User: How can an antibody grip a patch where acidic side chains, exposed backbone and small hydrophobic surfaces sit side by side? My target is a helix-turn-helix protein from Alphaproteobacteria, and my binder is an antibody Fv.

Target: MISIEQIRAARGLLGWSQTDLAEAAGRSLPTIKRLERESDDGSAVSEDVRDAVRAALEKAGVEFIPENGGGAGVRMRKRKR

Starting design: VH: QVQLQESGPGLVKPSETLSLTCTVSGFSVGEANWHWVRQAPGKGLEWLGVIYQDEITDYNTPFTSRLTISVDTSKNQFSLKLSSVTAADTAVYYCARLPTLGPHHWGQGTLVTVSS VL: EIVLTQSPDFQSVTPKEKVTITCRASQSIGRHLHWYQQKPDQSPKLLIKHASELESGIPSRFSGSGSGTDFTLTINSLEAEDAATYYCQQYDDTPWTFGQGTKLEIK

Computed backbone of the complex, before any changes:
């Protein structure tokens, strides 16, 4: 499962606002704001929303990198020369 | 291709409810976010609010107690209701699709006058 | 809420001259700002998206720049059809807000 930090970093790579992410994921801005909050308040966003967000970011060119000796990360897919 | 058209009464009495409908063609109303924007005569643009694809709404602060935006998927329409109107609510009202990552579509606008 | 302040409110300009319109945000909005043109009795028309990206079909004499709090719309070699009111609009957060508008007239 991708982390909130990975999601924020991915938006940063794309130059996207939370509004941009919400529109790409087919969700509301309040839902994206709730997803990106750091507090563990028991209002956890459903896996469906996280999956939609991941799919939208991947479609826009983001690759999510799992932990593999280093910490989890994000990068843009390679541009062909 | 994608077209939006506002409809509704052009004259509303003070204290009554202003009610407008936007008819969408060439696009499914359930697959986007929909906005209302207004412009009083001779004045600037004022964002009223949005209804999101999941029907959650965000309203501009002055309108939170009076504004309702809703969707009717069976008619491919979305609507605006603004209660307790005064002369200050006289404006041209636009419905719009305003994706931040794609092209915009605006209705042509409809003037609503609030007068006795 | 994020307040956008445009300058100037009004400008009368000779054809072929360069026009600069500014928009200042009350807090940083990154590049999340649009510019619109509106002619009398017409709906707004998107000119520039994401602070600097020219919308399809808009003449190249229009350009936008800036990020953070200070943004500029530039019209190089103004043409008569550019007489209109111009608005900046932020989409960084709701409520979405517009600047108060800048009216351009041709001398």

Advisor: It has to cover the hydrophobic surfaces while compensating polar groups for the water they lose. Every structure and binding effect discussed here is a computational prediction rather than a measurement. Numbering runs sequentially along each chain, not by an antibody scheme. Binder residues are marked heavy-chain or light-chain, and all others belong to the target. Each mutant is compared with the working design, the best so far.

User: Does changing heavy-chain Tyr52 to Leu and heavy-chain Leu101 to Phe weaken binding?

Advisor: Yes, predicted binding is far weaker. In the starting design, the CDR-H2 tyrosine lies against Ser28, Leu29 and Pro30, and the CDR-H3 leucine against Trp16 and Asp20. The mutant cannot be placed reliably, and neither change can be blamed alone.

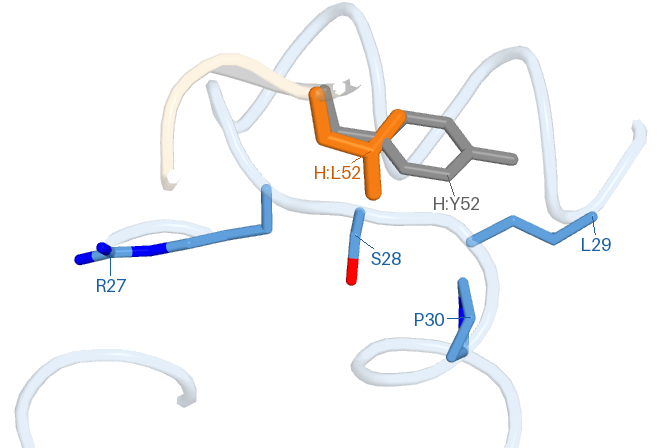
Heavy-chain Tyr52 to Leu is overlaid on the earlier pose, with the old side chain gray, the new one orange and target Arg27 through Pro30 blue. These views use one predicted model apiece and draw its polar contacts as dashes; some don't hold up in repeat predictions, and the text doesn't count them.

User: Does changing heavy-chain Thr100 to Lys and light-chain His32 to Asp strengthen binding?

Advisor: No, modelled binding gets much weaker, with no dependable pose. The CDR-H3 threonine hydrogen-bonds to Asp20 and Glu23, and the CDR-L1 histidine to the backbone of Gly15 and Ser17. Lysine may be too long despite its complementary charge, or aspartate may suit this acidic neighbourhood poorly.

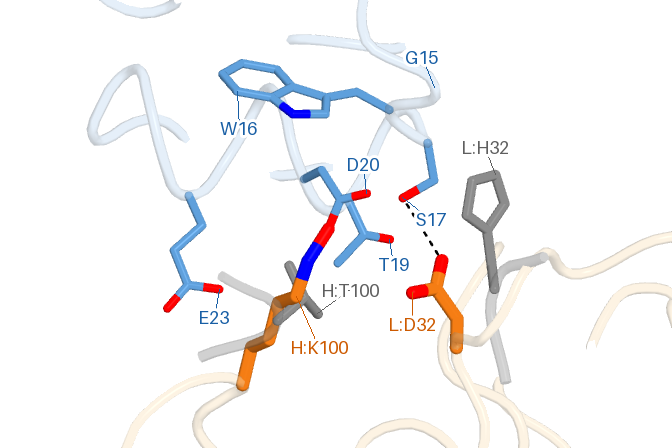
Heavy-chain Thr100 to Lys and light-chain His32 to Asp appear with target Gly15, Ser17, Asp20 and Glu23.

User: Can I order heavy-chain Thr100 to Leu without worrying about losing binding?

Advisor: No, binding is predicted to drop sharply. Threonine sits against Glu23 on a target helix, whereas the leucine mutant finds no convincing placement. The position probably lacks room for a longer, differently branched side chain.

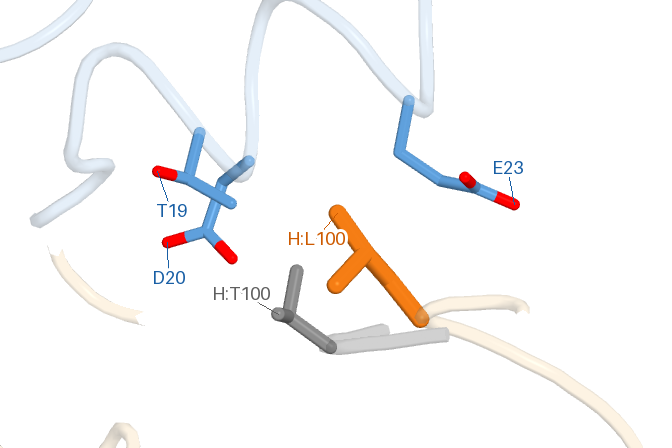
Heavy-chain Thr100 to Leu appears with target Thr19, Asp20 and Glu23.

User: What is the expected effect of heavy-chain Ile56 to Val with heavy-chain Asp58 to Lys?

Advisor: It is expected to diminish binding greatly. Both original CDR-H2 residues touch Pro30, and the isoleucine also meets Ser28. Reversing a charge is more drastic than removing a methyl group, so lysine is the likelier cause, though there is no trustworthy pose to inspect.

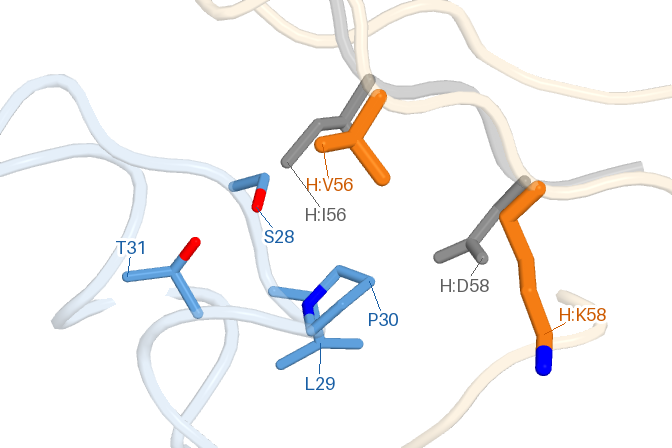
Heavy-chain Ile56 to Val and heavy-chain Asp58 to Lys appear with target Ser28 through Thr31.

User: Does heavy-chain Tyr52 to Leu with heavy-chain Gln53 to Asp reduce affinity?

Advisor: Yes, computed affinity falls steeply, and the binding geometry becomes uncertain. The glutamine only grazes Gly26, while the tyrosine covers three target residues. Both mutants with leucine in its place fare badly, suggesting that the broad ring matters, although each carries a second change.

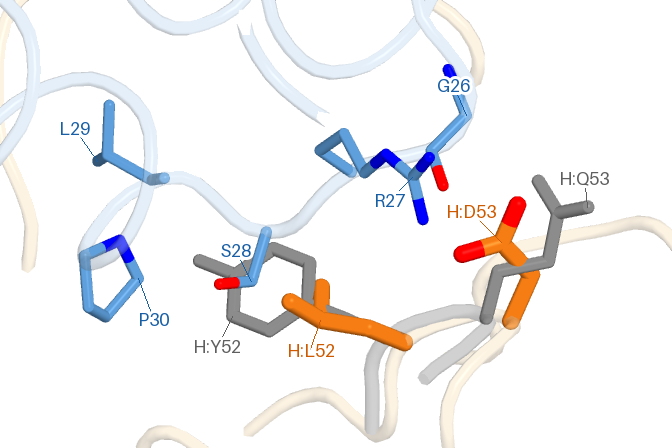
Heavy-chain Tyr52 to Leu and heavy-chain Gln53 to Asp are overlaid on the earlier pose beside target Gly26 through Pro30.

User: Does heavy-chain Leu101 to Arg with light-chain His32 to Phe improve recognition of the target?

Advisor: Yes, predicted recognition improves, and both changes enter the working design. Arginine keeps leucine's contacts with Trp16 and Asp20, adding a salt bridge to Asp20 and a hydrogen bond to the Gly15 backbone. Phenylalanine gives up histidine's hydrogen bonds and rests against Trp16 and Ser17. Charge pairing and wider packing could both contribute.

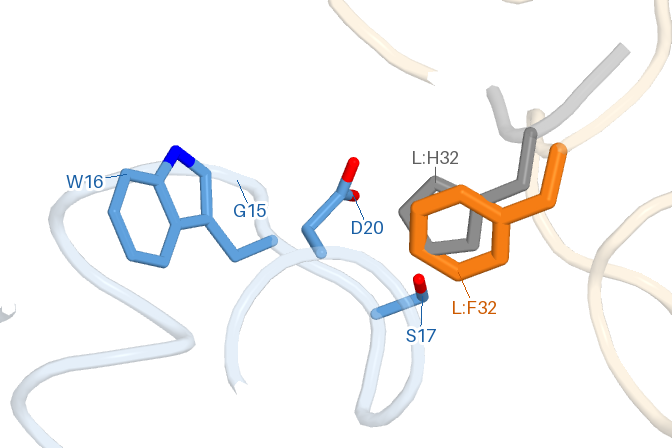
Light-chain His32 to Phe appears with target Gly15, Trp16, Ser17 and Asp20.

User: Does heavy-chain Pro99 to Leu with light-chain Asp93 to Asn weaken binding?

Advisor: No, modelled binding looks unaffected, and neither change is kept. Leucine in CDR-H3 makes fuller contact with Glu23, while the CDR-L3 salt bridge to Lys33 becomes a hydrogen bond. Heavy-chain Arg101 also loses contact with Trp16. These shifts may cancel, or each may matter little.

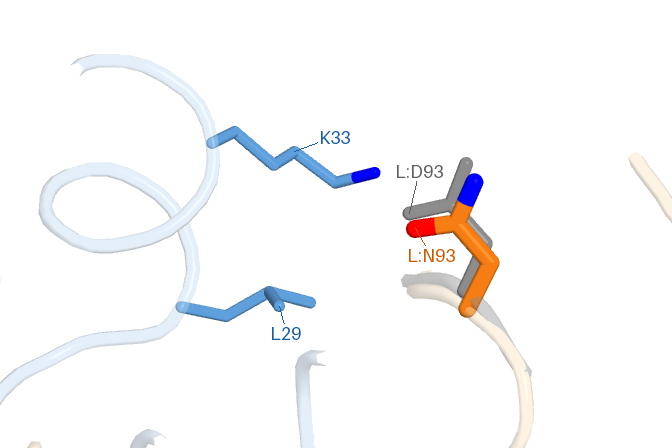
Light-chain Asp93 to Asn appears with target Leu29 and Lys33.

User: Does light-chain Trp96 to Phe strengthen binding?

Advisor: Yes, it strengthens predicted binding and joins the working design. The CDR-L3 tryptophan hardly reaches Thr19, whereas phenylalanine fits against both Thr19 and Leu29. The backbone of light-chain Asp92 gains a hydrogen bond to Thr19, although heavy-chain Arg101 leaves Trp16. The smaller ring apparently lets this loop settle better against the target.

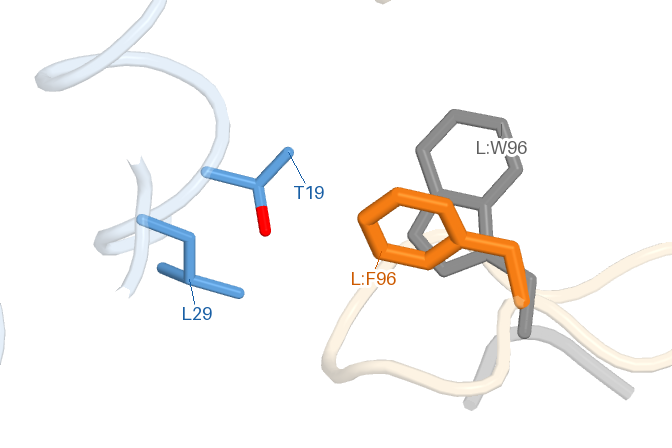
Light-chain Trp96 to Phe appears with target Thr19 and Leu29.

User: Can I change heavy-chain Gln53 to Arg and light-chain Phe32 to His without losing binding?

Advisor: No, a large loss is predicted. Arginine touches Gly26, as glutamine does in the working design. Histidine recovers its bonds to the Gly15 and Ser17 backbone but gives up packing against Trp16. Elsewhere, heavy-chain Asp54 loses a hydrogen bond to the Ser28 backbone, and light-chain Phe96 leaves Leu29. Packing may outweigh the restored bonds, but the arginine could also be responsible.

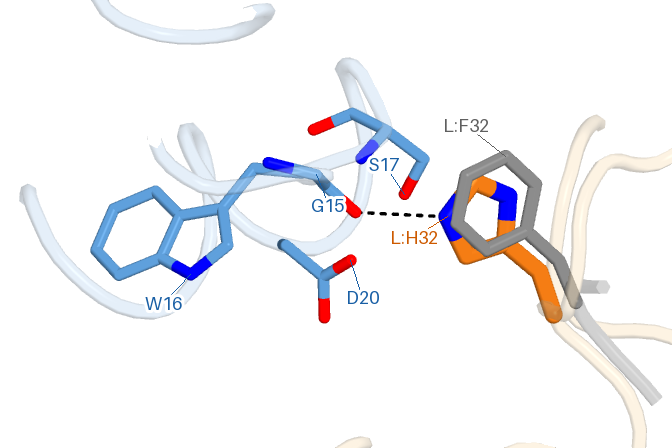
Light-chain Phe32 to His appears with target Gly15, Trp16, Ser17 and Asp20.

User: Briefly, what should I expect from heavy-chain Asn33 to Tyr with heavy-chain Leu98 to Tyr?

Advisor: It is expected to diminish binding. Both original residues only brush Glu23. The first tyrosine, in CDR-H1, covers Ala22 and Glu23 and hydrogen-bonds to the backbone of Glu23 and Arg27, while the second, in CDR-H3, gains nothing. Other binder contacts with Ser28, Pro30 and Thr19 disappear, so the added bulk may displace neighbouring loops.

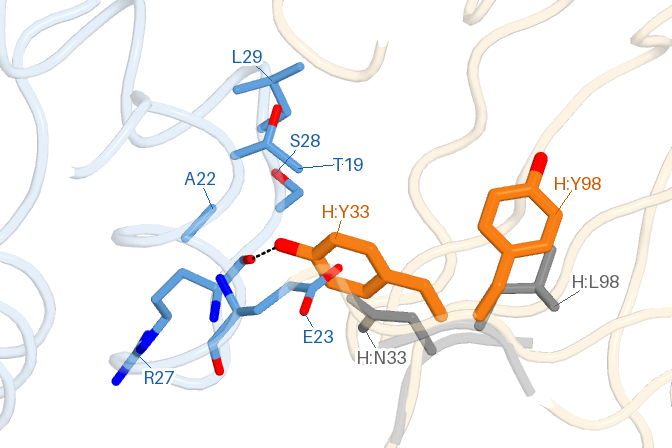
Heavy-chain Asn33 to Tyr and heavy-chain Leu98 to Tyr appear with target Thr19, Ala22, Glu23 and Arg27.

User: Does heavy-chain Asn33 to Phe with heavy-chain Gln53 to Val reduce affinity?

Advisor: No, computed affinity increases, and both changes are carried forward. Phenylalanine spreads over Ala22, Glu23 and Arg27, a surface that asparagine scarcely reaches, while valine draws back from Gly26. Heavy-chain Asp54 shifts its hydrogen bond from the Ser28 backbone to the side chain, heavy-chain Thr100 gains packing against Asp20, and light-chain Asp92 loses its bond to Thr19. The new ring plausibly drives the gain, though it is not tested alone.

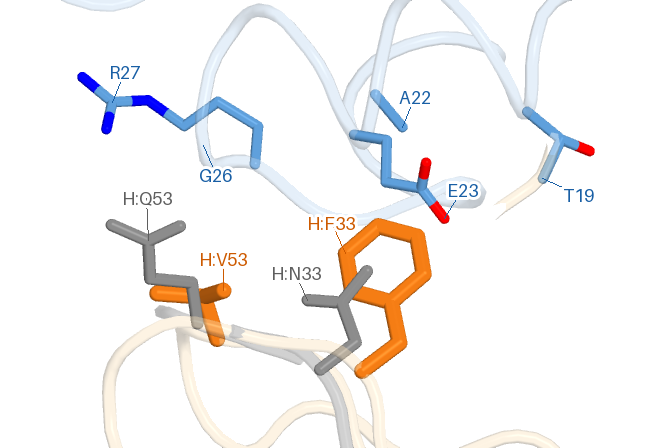
Heavy-chain Asn33 to Phe and heavy-chain Gln53 to Val appear with target Ala22, Glu23, Gly26 and Arg27.

User: Does heavy-chain Ile56 to Val with heavy-chain Thr100 to Val confer better recognition?

Advisor: No, predicted recognition is about the same, so the working design stands. The CDR-H2 valine still meets Ser28 and Pro30, though heavy-chain Asp54 loses its Ser28 bond. The CDR-H3 valine loses threonine's side-chain hydrogen bonds but keeps its packing against Thr19, Asp20 and Glu23 and its backbone bond to Glu23. Given leucine's poor showing here, a compact, beta-branched shape seems more important than the hydroxyl.

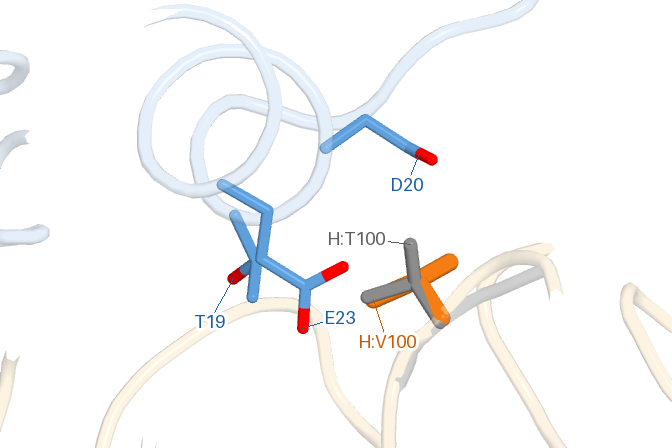
Heavy-chain Thr100 to Val appears with target Thr19, Asp20 and Glu23.

User: Does heavy-chain Glu31 to Ser with heavy-chain Ile56 to Val weaken binding?

Advisor: No, modelled binding looks unchanged, and neither change is adopted. Neither glutamate nor serine in CDR-H1 contacts the target consistently. Valine again preserves the packing against Ser28 and Pro30, while heavy-chain Asp54 loses its Ser28 bond. This tolerance points further toward heavy-chain Lys58 as the problem in the earlier pairing.

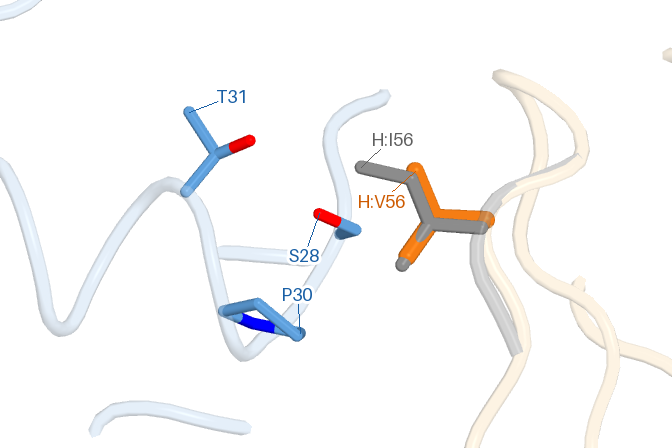
Heavy-chain Ile56 to Val appears with target Ser28, Pro30 and Thr31.

User: Does heavy-chain Phe33 to Glu with heavy-chain Tyr52 to Ser strengthen binding?

Advisor: No, predicted binding gets far weaker, and no credible complex emerges. The mutant removes one ring covering Ala22, Glu23 and Arg27 and another covering Ser28 through Pro30. Serine is probably too small to substitute, and glutamate may be repelled by Glu23.

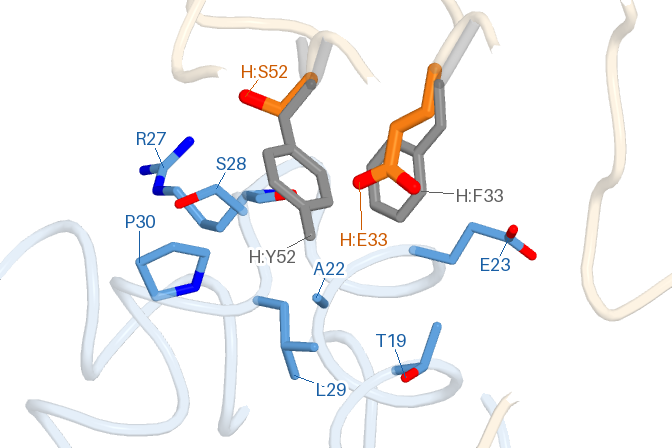
Heavy-chain Phe33 to Glu and heavy-chain Tyr52 to Ser are overlaid on the earlier pose beside target Ala22, Glu23 and Arg27 through Pro30.

User: Can I order heavy-chain Arg101 to Pro with light-chain Phe32 to Tyr and expect binding to hold?

Advisor: No, binding is predicted to fall sharply. Proline touches Trp16 and Asp20 but cannot make arginine's salt bridge or Gly15 hydrogen bond. Tyrosine trades Gly15 packing for a bond to the Trp16 backbone. Other contacts rearrange, and even a new salt bridge from heavy-chain Arg97 to Glu23 does not compensate. The lost Asp20 pairing, proline's rigidity or the added hydroxyl could each contribute.

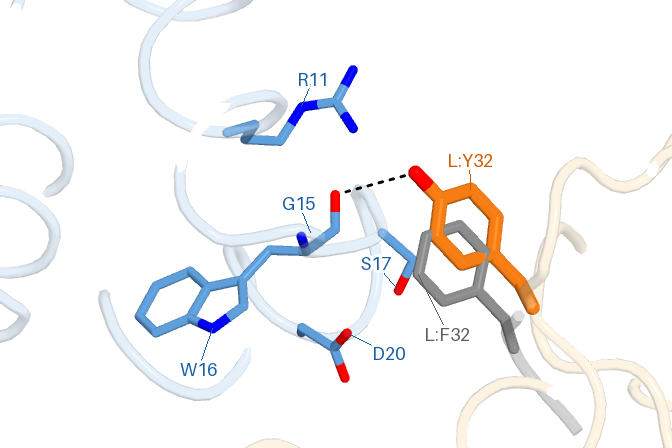
Light-chain Phe32 to Tyr appears with target Gly15, Trp16, Ser17 and Asp20.

User: What is the expected effect of heavy-chain Phe33 to Asn with heavy-chain Arg101 to Leu?

Advisor: It is expected to diminish binding greatly. With these starting residues restored, asparagine makes no lasting contact and leucine reaches only Trp16. Heavy-chain Thr100 also loses packing against Thr19 and Glu23. The ring and arginine appear valuable as a pair, though their shares are unresolved.

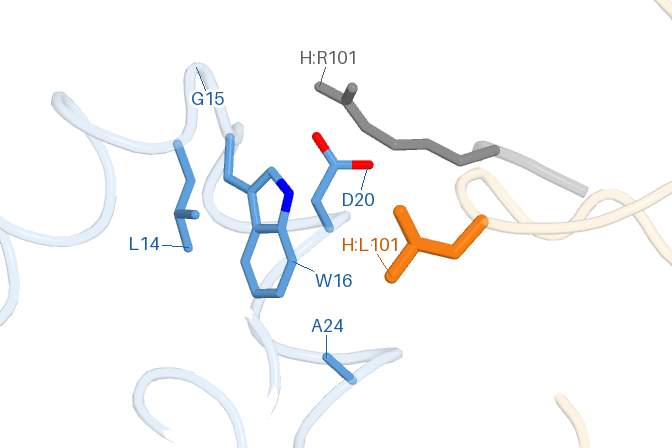
Heavy-chain Arg101 to Leu appears with target Gly15, Trp16 and Asp20.

User: Does heavy-chain Tyr52 to Phe with heavy-chain Pro99 to Gly reduce affinity?

Advisor: Yes, computed affinity decreases. Phenylalanine keeps the contacts with Ser28 through Pro30, glycine skims Glu23 as proline does, and hydrogen bonds to Ser28 and Thr19 appear elsewhere. The contacts do not explain the loss, though glycine might make CDR-H3 too flexible.

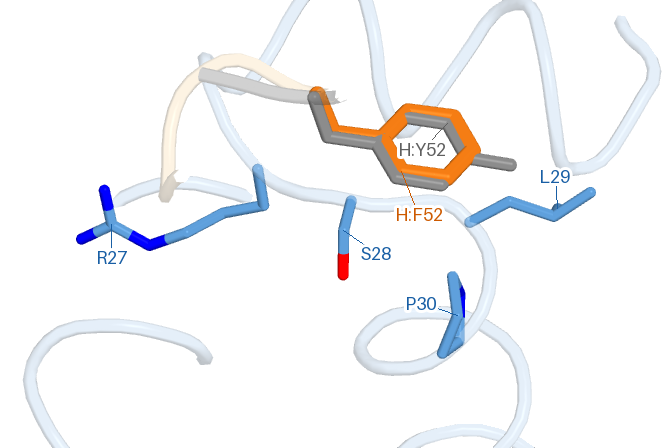
Heavy-chain Tyr52 to Phe appears with target Arg27 through Pro30.

User: Does heavy-chain Asp58 to Glu with heavy-chain Arg101 to Ile improve recognition?

Advisor: No, predicted recognition worsens. Glutamate reaches Pro30 more fully, but isoleucine merely grazes Trp16, giving up arginine's links to Asp20 and Gly15. Heavy-chain Thr100 again loses packing against Thr19 and Glu23. Every mutant that removes this arginine does worse, which suggests that it matters, although none isolates it.

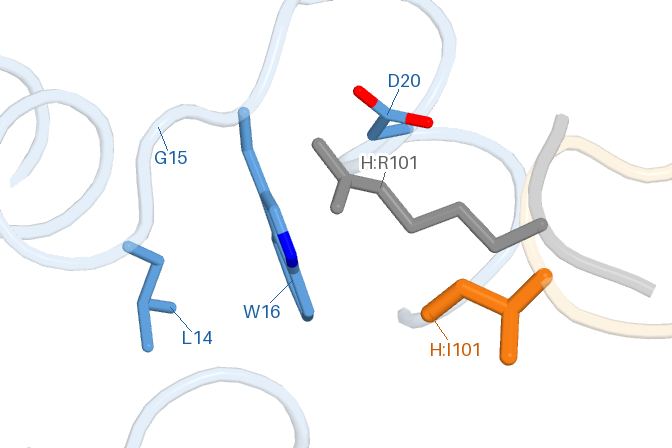
Heavy-chain Arg101 to Ile appears with target Leu14, Gly15, Trp16 and Asp20.

User: Which design comes out best overall?

Advisor: It carries heavy-chain Asn33 to Phe, Gln53 to Val and Leu101 to Arg, together with light-chain His32 to Phe and Trp96 to Phe. Its predicted binding is far better than the starting design's, with moderate confidence in the modelled interface.

Final design: VH: QVQLQESGPGLVKPSETLSLTCTVSGFSVGEAFWHWVRQAPGKGLEWLGVIYVDEITDYNTPFTSRLTISVDTSKNQFSLKLSSVTAADTAVYYCARLPTRGPHHWGQGTLVTVSS VL: EIVLTQSPDFQSVTPKEKVTITCRASQSIGRFLHWYQQKPDQSPKLLIKHASELESGIPSRFSGSGSGTDFTLTINSLEAEDAATYYCQQYDDTPFTFGQGTKLEIK

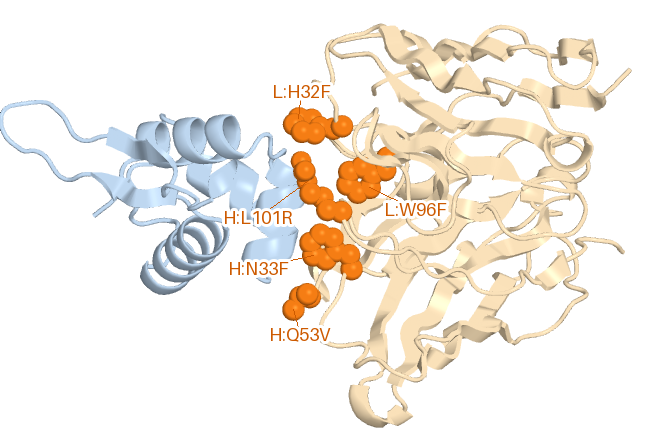
The whole final complex shows the target in pale blue, the binder in pale orange and the side chains that differ from the start as orange spheres.

User: What does this target want from a binder?

Advisor: The predictions favor aromatic rings spread across the site: heavy-chain Phe33 on Ala22, Glu23 and Arg27, heavy-chain Tyr52 on Ser28 through Pro30, light-chain Phe32 on Gly15 through Ser17, and light-chain Phe96 on Leu29. At the acidic helix, they favor heavy-chain Arg101 pairing with Asp20, beside a compact threonine or valine at heavy-chain position 100. Either isoleucine or valine serves at heavy-chain position 56. Polar support runs from heavy-chain Asp54 to Ser28, from the light-chain Tyr91 backbone to Thr19, and from light-chain Asp93 to Lys33.

Single changes argue against leucine at heavy-chain position 100 and the bulkier tryptophan at light-chain position 96. Paired changes argue, less directly, against removing the rings or the arginine, placing lysine at heavy-chain position 58 or glycine at heavy-chain position 99, and putting tyrosines at both heavy-chain positions 33 and 98. Overall, the predictions favor close fit and a well-placed charge over simply adding hydrogen bonds.